# Mutations in a minibinder against an NlpC/P60 family protein

The target is an NlpC/P60 family protein from *Aneurinibacillus migulanus*.

Target sequence: MRREFWLTISLLISLLLSPATTHATVLQSYTVQPGDTLYSIAIENETTVSQLLHLNPDIRDANDLVAGQHIHLQEILAEDIALNTVQTAEALIGKTSFTDTSFLYNILKQNGIHVQTLDRQTLLTKGTFIEKSELKPGDIVFYSVKKHPSFVSHAALYAGEGKIIHAVDGYVRMDIMDLADKSYETARRVIE

Starting binder sequence: MTRKELEKLALELEEKIKKVVEAEDEEATKLWLKFNEPYHKLIKALKNAGKIPEEEVQKAIKLFLDFLKENAETLKKVLAKADQ

Predicted starting complex, target first:
Amino acid sequence: MRREFWLTISLLISLLLSPATTHATVLQSYTVQPGDTLYSIAIENETTVSQLLHLNPDIRDANDLVAGQHIHLQEILAEDIALNTVQTAEALIGKTSFTDTSFLYNILKQNGIHVQTLDRQTLLTKGTFIEKSELKPGDIVFYSVKKHPSFVSHAALYAGEGKIIHAVDGYVRMDIMDLADKSYETARRVIE
Amino acid sequence: MTRKELEKLALELEEKIKKVVEAEDEEATKLWLKFNEPYHKLIKALKNAGKIPEEEVQKAIKLFLDFLKENAETLKKVLAKADQ
């Protein structure tokens, strides 16, 4: 239909000409459980087998799933993953079983971000360097103790509005990012 | 030196310094904390060359080269450790 063709072209042109805020997207991940199929995973996550195969080019056949395998479910805006990660961190306030890095590993993993390390020095090299003035919720901030500047000894999640969530002094809590006993050193963005 | 050669050098330096930082070397960590900003600005400027004012590209290049000059001795030590 010629009219439907022009409406389609007009819609596409409008999308291309919109002032686009370019947003980074992230592939949400899932760990395959015993008995899962691509079909069962697709239904539970409101997607399709075709979409799952598209996002997972290493899967050549819908029957090639192995329990413990990591697969990508969907693309989501990095901003939404970052905010969900902060919400995950807020839900852990008061918990006592974390180091600074195991806390970060846990909240990121729950949101499909796999930094693949519990080591602070390796974490310090992950993702992209972020200037302090460009911090966004979900960024990892790194500190030294004030008596040993440039010896990075602590990592925290930036929660926005000058606040952090971190495992410190034996439990998870929220603090103002300007800590009395620590100096801000750098930040990394791993959700991008 | 071309911009392509400079970009390759910067990427190689980043890779080698990162390796030593991951081995918990304090000198490499101090260097890394100084390296990240000039490196990030250089890579961003080179990717956006032709889309941003040429003065900004040249400023980012100068910043990175000044970093290399100012930290040459520390760089030499850290790079030697990366090759072990």
């Amino acid at each position: 239909m010629r009219r439907e063709f022009w409406l389609t072209i007009s819609l596409l042109i409008s999308l291309l000409l919109s002032p686009a805020t370019t947003h980074a997207t992230v592939l949400q991940s899932y760990t395959v459980q015993p008995g899962d199929t691509l079909y069962s995973i697709a239904i539970e996550n409101e997607t399709t087998v075709s979409q799952l195969l598209h996002l997972n080019p290493d899967i050549r056949d819908a029957n090639d799933l192995v329990a413990g395998q990591h697969i990508h479910l969907q693309e989501i805006l990095a901003e939404d993953i970052a905010l969900n990660t902060v919400q995950t961190a807020e839900a852990l306030i008061g918990k006592t079983s974390f180091t600074d890095t195991s806390f970060l590993y846990n909240i990121l993993k729950q949101n499909g971000i796999h930094v693949q390390t519990l080591d602070r020095q390796t974490l310090l090299t992950k993702g992209t360097f972020i200037e302090k003035s460009e911090l966004k919720p979900g960024d990892i901030v790194f500190y030294s103790v004030k008596k040993h500047p440039s010896f990075v000894s602590h990592a925290a999640l930036y929660a926005g509005e000058g606040k952090i969530i971190h495992a410190v002094d034996g439990y998870v809590r929220m603090d103002i990012m300007d800590l009395a006993d620590k100096s801000y050193e750098t930040a990394r963005r791993v959700i991008e | 030196m071309t911009r392509k050669e400079l970009e390759k050098l910067a990427l190689e330096l980043e890779e080698k310094i990162k390796k030593v930082v991951e081995a918990e070397d304090e000198e490499a960590t101090k260097l890394w904390l100084k390296f990240n900003e000039p490196y990030h600005k250089l890579i961003k400027a080179l990717k956006n060359a032709g889309k941003i004012p040429e003065e900004e590209v040249q400023k980012a290049i100068k910043l990175f080269l000044d970093f290399l000059k100012e930290n040459a001795e520390t760089l030499k030590k850290v790079l030697a450790k990366a090759d072990q």

All structures and outcomes described here are predictions from a model, and none has been checked by experiment.

## Step 1: V21A, K30I, N36R

Together, V21A, K30I and N36R are predicted to be highly damaging, so the starting design remains the running best. In that design, binder Val21 contacts target Gln121 and Thr125, binder Lys30 rests against target Ser150, and binder Asn36 hydrogen-bonds to target Arg188. The variant has no reliable bound structure. Placing an arginine opposite Arg188 may cause repulsion, but the mutations cannot be assessed separately.

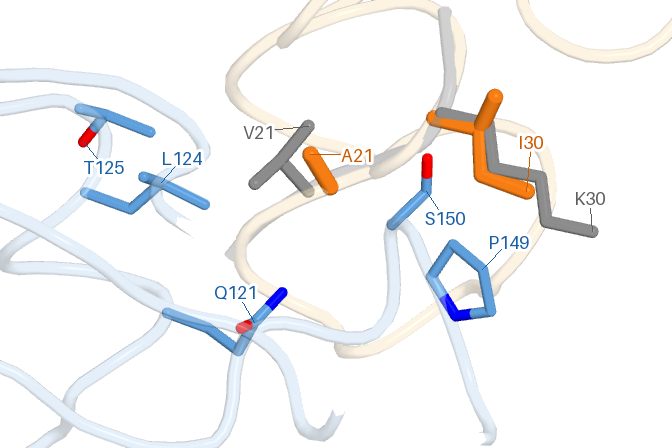
V21A and K30I, overlaid on the earlier pose near target Gln121, Thr125 and Ser150, with old side chains gray, new ones orange and target residues blue. Each close-up shows one of several predicted models, with close polar atoms joined by dashes; the text goes by what most predictions agree on, which may be fewer bonds.

## Step 2: L33M

L33M makes the binder less likely to bind, by the model, and is not kept. Leu33, in the binder's second helix, lies against target Ser150, Val152, Glu185 and Thr186. Methionine exchanges the Ser150 contact for one with target Leu124, and the binder shifts. Both side chains are hydrophobic, which suggests that leucine's compact, branched shape fits better.

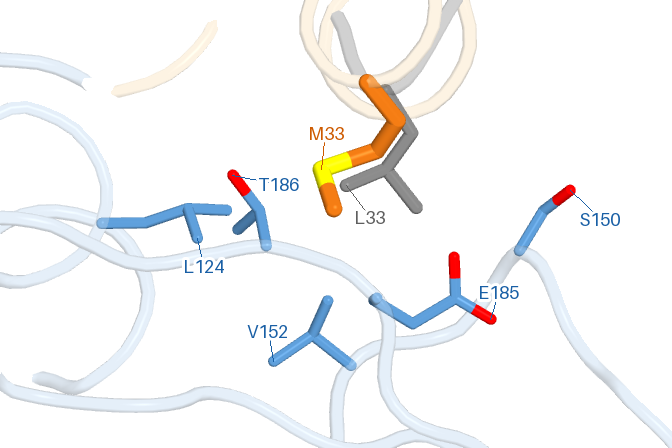
L33M with target Leu124, Ser150, Val152, Glu185 and Thr186.

## Step 3: V21I, E26Y, N36D, E37M

The combination of V21I, E26Y, N36D and E37M is predicted to be damaging and is dropped. Binder Asp36 forms a salt bridge with target Arg188, and Met37 removes a negative charge near target Glu131. Binder Ile21 and Tyr26 still touch target Thr125 and Phe151, respectively.

However, the binder moves, and its backbone hydrogen bond from position 21 to target Gln121 disappears. Binder Glu22 also loses contacts with target Thr122 and Thr125, and binder Glu24 with Gln121. These losses may outweigh the better charge pairing.

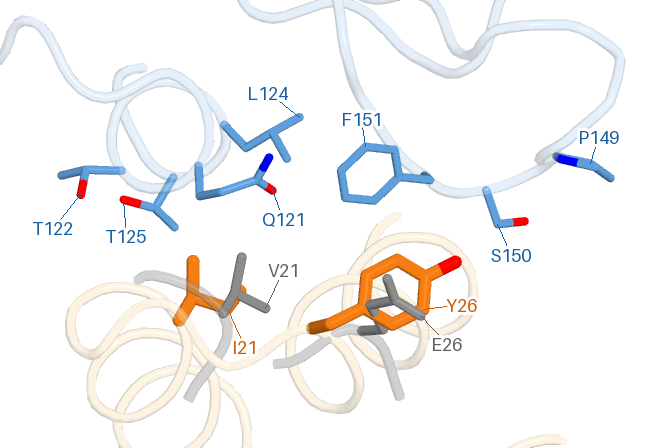
V21I and E26Y with target Gln121, Thr125 and Phe151.

## Step 4: W32F

With W32F the design is more likely to bind, by the model, and it becomes the running best. Trp32, in the binder's second helix, lies against target Leu124 and Thr125 and hydrogen-bonds to the Leu124 backbone. Phenylalanine keeps the packing but cannot form that bond.

The binder settles differently: its Lys30 leaves target Ser150, while its Lys18 gains a hydrogen bond to the Thr125 backbone and approaches the like-charged target Arg188. The smaller ring may allow a better seat against the target helix.

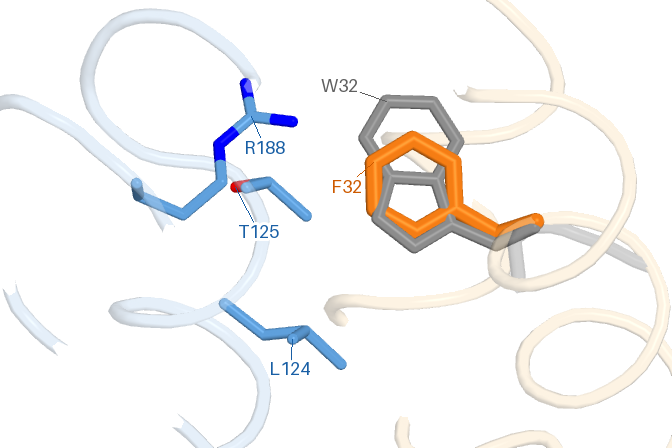
W32F with target Leu124, Thr125 and Arg188, the old binder overlaid on the new pose.

## Step 5: E22I

E22I is predicted to be tolerated, with no clear gain, and the running best is unchanged. Glu22, in the binder's first helix, touches target Thr122 and Thr125 and hydrogen-bonds to the latter. In a shifted pose, isoleucine retains only the Thr122 contact. The glutamate's hydrogen bond therefore appears dispensable.

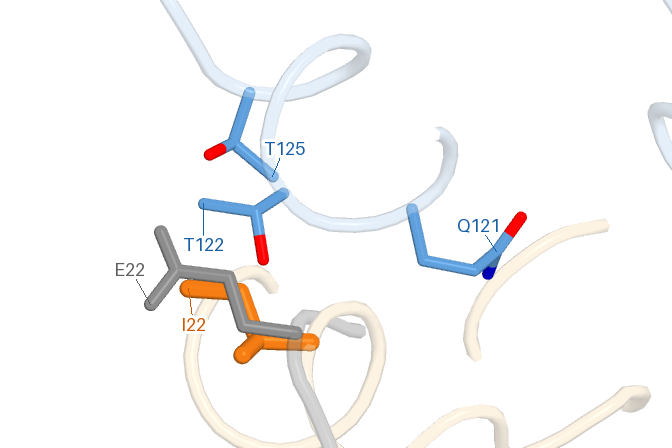
E22I with target Gln121, Thr122 and Thr125.

## Step 6: K18E, E24A, T29S

A variant carrying K18E, E24A and T29S is much less likely to bind, by the model, and is discarded. Binder Glu18 cannot donate the hydrogen bond that lysine gives to the target Thr125 backbone. Binder Ala24 loses contact with target Gln121, as does the backbone hydrogen bond from binder Val21.

Binder Ser29 preserves threonine's hydrogen bond to Gln121, and both it and binder Glu26 now touch target Phe151. Removing like charges near target Asp119 and Arg188 apparently does not compensate for the lost contacts.

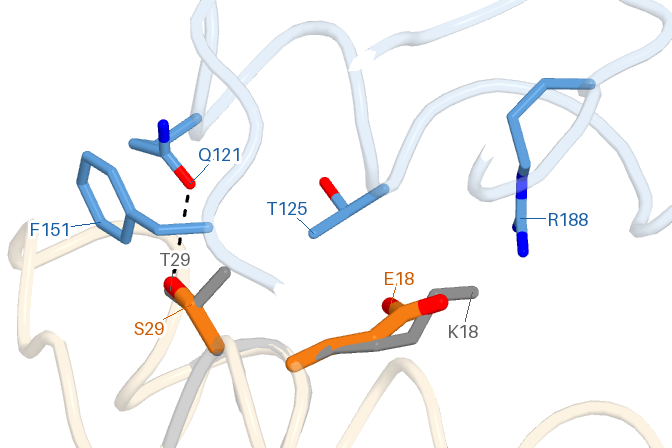
T29S and K18E with target Gln121, Thr125, Phe151 and Arg188, the old binder overlaid on the new pose.

## Step 7: F32L, K44Y, K51L

F32L, K44Y and K51L are jointly predicted to be very damaging and are not retained. The model cannot place this variant with confidence. The mutations remove the binder's aromatic ring beside target Leu124 and Thr125, and the charge with which binder Lys44 pairs with target Glu134. Either loss could matter, whereas binder Lys51 has no consistent target contact to lose.

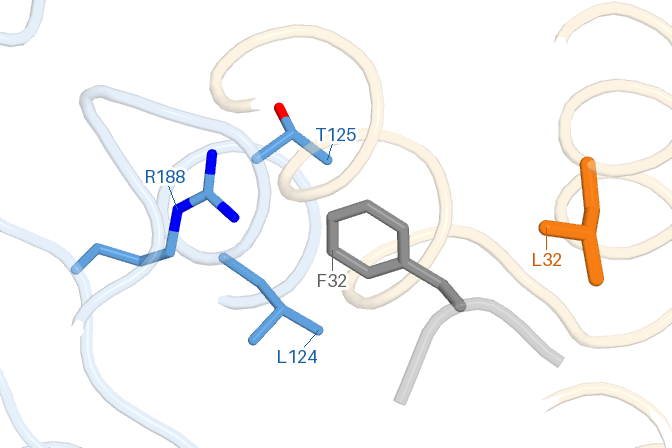
F32L, overlaid on the earlier pose near target Leu124, Thr125 and Arg188.

## Step 8: L9K, E22I, E24K

Introducing L9K, E22I and E24K is predicted to be advantageous, and all three enter the running best. In the loop after the binder's first helix, Glu24 sits close to the similarly negative target Asp119. Lysine turns this pairing into a salt bridge and still lies against target Gln121.

Binder Ile22 packs against target Thr122 and Thr125, while position 9 makes no steady contact before or after. Because E22I alone was neutral, the charge reversal is the likeliest contributor, although this step does not isolate it.

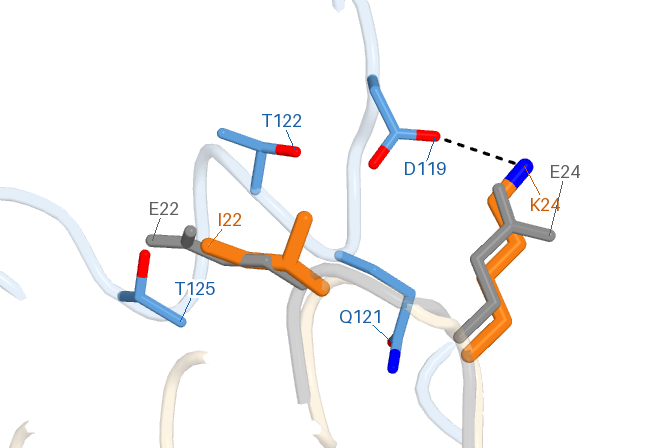
E22I and E24K with target Asp119, Gln121, Thr122 and Thr125.

## Step 9: K18S, L33M, N36H

By the model, K18S, L33M and N36H leave the design far less likely to bind, so they are rejected. Binder Ser18 still touches target Thr125 but no longer bonds to its backbone. Binder Met33 trades target Ser150 and Glu185 for Leu124, and His36 hydrogen-bonds to target Thr186 instead of Arg188. L33M was already unfavorable alone, and the altered hydrogen bonds may add to the cost.

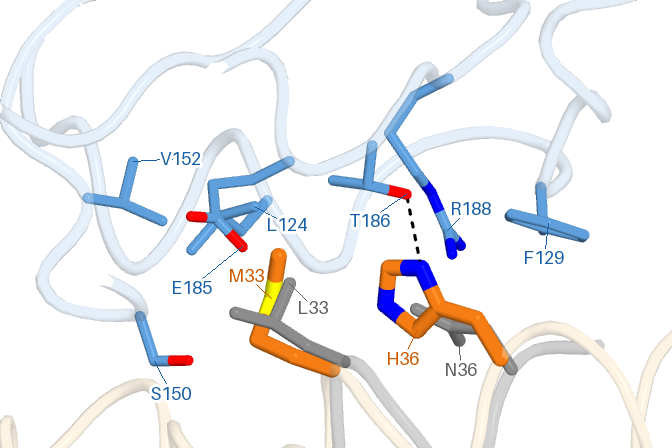
L33M and N36H with target Leu124, Phe129, Val152, Thr186 and Arg188.

## Step 10: L33D

The single mutation L33D is predicted to be severely damaging and is not kept. No dependable complex emerges, so the explanation rests on leucine's surroundings. Aspartate would put a short, charged side chain against hydrophobic target Val152 and near negative target Glu185, probably sacrificing packing and adding repulsion.

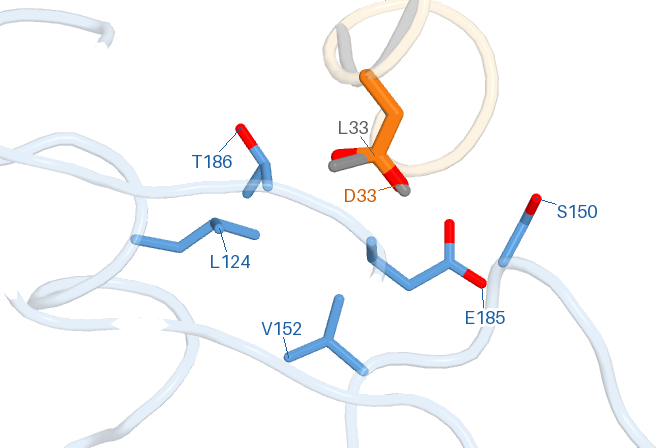
L33D, overlaid on the earlier pose near target Val152, Glu185 and Thr186.

## Step 11: E37R

With E37R the design is about as likely to bind as the running best, by the model, and the mutation is not adopted. Glu37, in the binder's second helix, lies against target Phe129 and near negative target Glu131. Arginine keeps the Phe129 contact and forms a salt bridge with Glu131. The contacts do not explain why this better pairing brings no clear benefit.

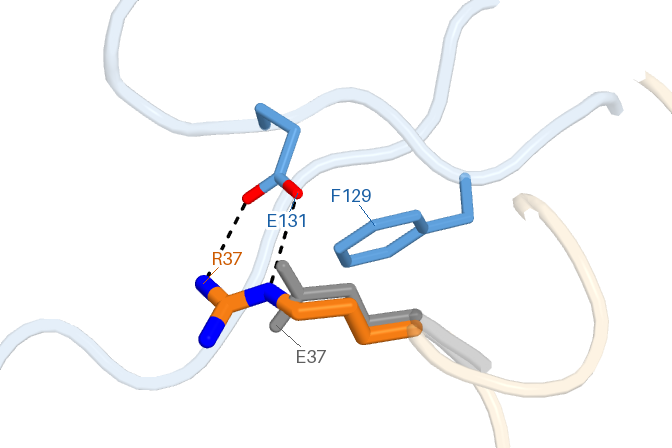
E37R with target Phe129 and Glu131.

## Step 12: K18R

K18R is predicted to be strongly damaging, and lysine stays. Binder Arg18 still touches target Thr125 but lacks the hydrogen bond to its backbone. The bond between binder Asn36 and target Arg188 is lost as well. Since the charge is unchanged, the result suggests that lysine's reach and small terminal group matter here.

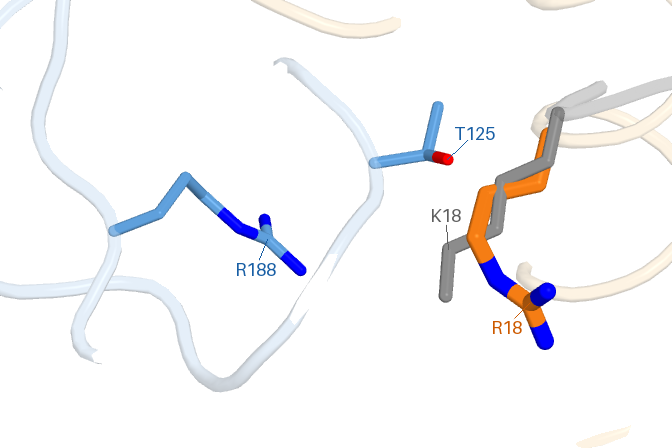
K18R with target Thr125 and Arg188.

## Step 13: K18Y, F32N, N36W

Combining K18Y, F32N and N36W makes the design much less likely to bind, by the model, and none is carried forward. The variant's position on the target is uncertain. Bulky rings replace the binder side chains that hydrogen-bond to target Thr125 and Arg188, while a small polar residue replaces the ring beside target Leu124. Any of these could disrupt the fit.

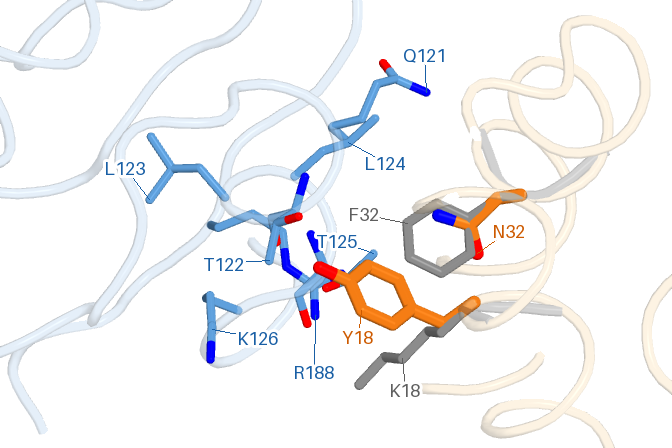
K18Y and F32N, overlaid on the earlier pose near target Leu124, Thr125 and Arg188.

## Step 14: L33M

Applied alone to the current running best, L33M is again predicted to be damaging and is set aside. Binder Met33 keeps target Val152 and Thr186 and reaches Leu124, but loses Ser150 and Glu185. The same outcome in two backgrounds supports a preference for leucine's shape over a more flexible hydrophobic chain.

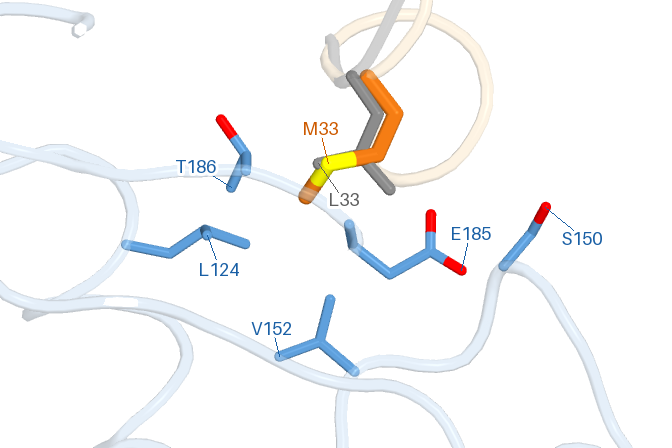
L33M with target Leu124, Ser150, Val152, Glu185 and Thr186.

## Step 15: K24L

The K24L variant is less likely to bind, by the model, so the running best keeps lysine. Binder Leu24 still rests against target Gln121 but cannot form the salt bridge with target Asp119. The pose changes, and binder Ile22 leaves target Thr125. This suggests that the positive charge contributes something that packing alone does not replace.

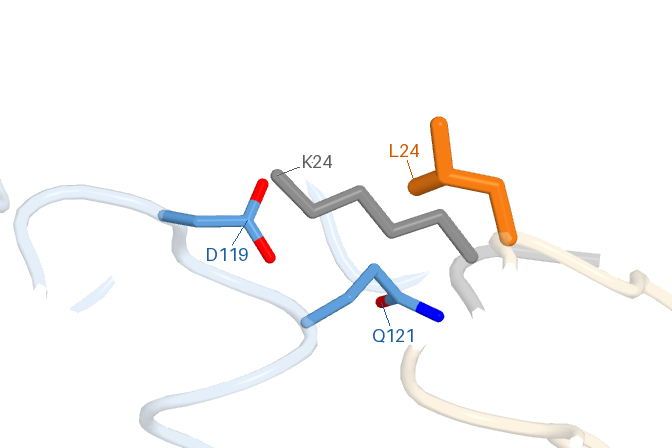
K24L with target Asp119 and Gln121.

## Step 16: K30E, F32Y, N36F

The set K30E, F32Y and N36F is predicted to be highly damaging and is discarded. It yields no trustworthy bound arrangement. The mutations reverse the binder's charge beside target Ser150, add a hydroxyl to the ring against target Leu124 and Thr125, and remove the hydrogen-bonding partner of target Arg188. Their individual costs are unresolved.

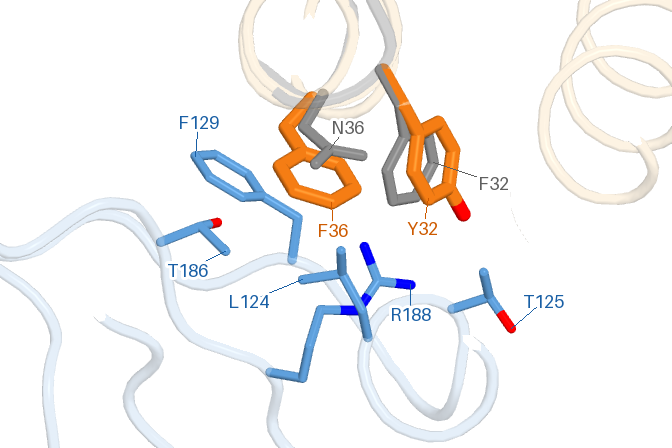
N36F and F32Y, overlaid on the earlier pose near target Leu124, Thr125, Phe129 and Arg188.

## Step 17: K18L, V21W, N36Q, E37Y

With K18L, V21W, N36Q and E37Y, the design is far less likely to bind, by the model, and the running best stands. No convincing pose is found. Binder Leu18 lacks the side-chain donor for the target Thr125 backbone, and Trp21 may crowd target Gln121 and Thr125. Binder Gln36 and Tyr37 also add bulk beside target Phe129. No single cause can be assigned.

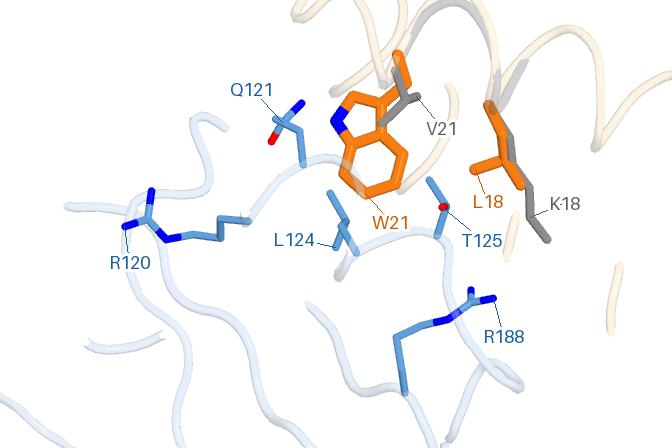
V21W and K18L, overlaid on the earlier pose near target Gln121, Thr125 and Arg188.

## Step 18: E14D, E37R, K41R, L63E

E14D, E37R, K41R and L63E are together predicted to be advantageous and form the new running best. Binder Arg37 keeps the contact with target Phe129 and forms a salt bridge with target Glu131. One helical turn along, binder Arg41 also pairs with Glu131, which Lys41 only grazes.

Binder Asp14 gives up a marginal contact with target Arg188, and position 63 has no steady contact in either form. As E37R alone was neutral, the paired arginines are a plausible explanation, but the other mutations may contribute.

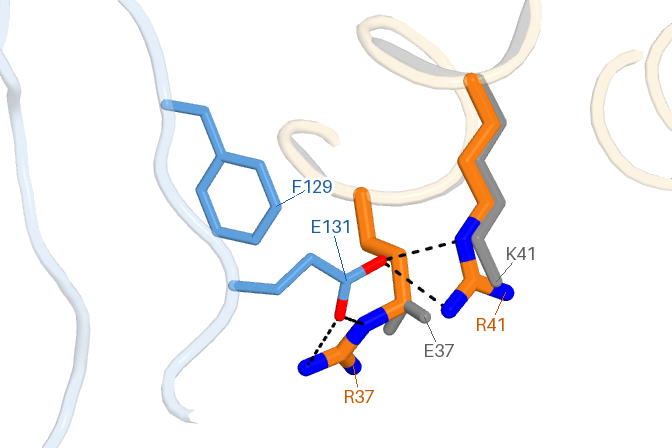
E37R and K41R with target Phe129 and Glu131.

## The final design

The best design overall comes from step 18 and carries L9K, E14D, E22I, E24K, W32F, E37R, K41R and L63E. By the model, it is much more likely to bind than the starting design, and its interface is predicted with confidence.

Final binder sequence: MTRKELEKKALELDEKIKKVVIAKDEEATKLFLKFNRPYHRLIKALKNAGKIPEEEVQKAIKEFLDFLKENAETLKKVLAKADQ

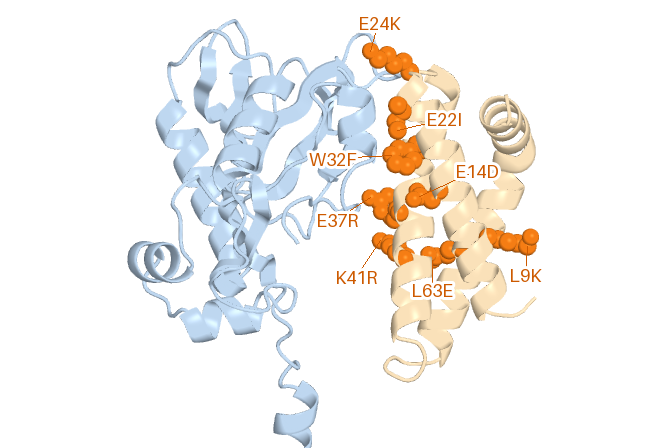
The final complex, with the target pale blue, the binder pale orange and side chains that differ from the start as orange spheres.

## What the predictions favor

Along the target helix from Gln121 to Thr125, the predictions favor phenylalanine over tryptophan at binder position 32, and lysine at 18 to hydrogen-bond to the Thr125 backbone. Binder Val21 and Thr29 hold Gln121, although neither was changed alone. Position 22 accepts glutamate or isoleucine.

Against target Val152, Glu185 and Thr186, leucine is preferred at binder position 33. Beside it, binder Asn36 bonds to target Arg188 and shares target Phe129 with binder Arg37 and His40. Every variant replacing Asn36 fares worse, though always with other mutations present.

At the acidic ends of the site, the predictions favor positive side chains: lysine at binder position 24 for target Asp119 and, less certainly, arginines at 37 and 41 for target Glu131. The clearest things to avoid are aspartate or methionine at 33, arginine at 18, and exchanging the charge at 24 for leucine.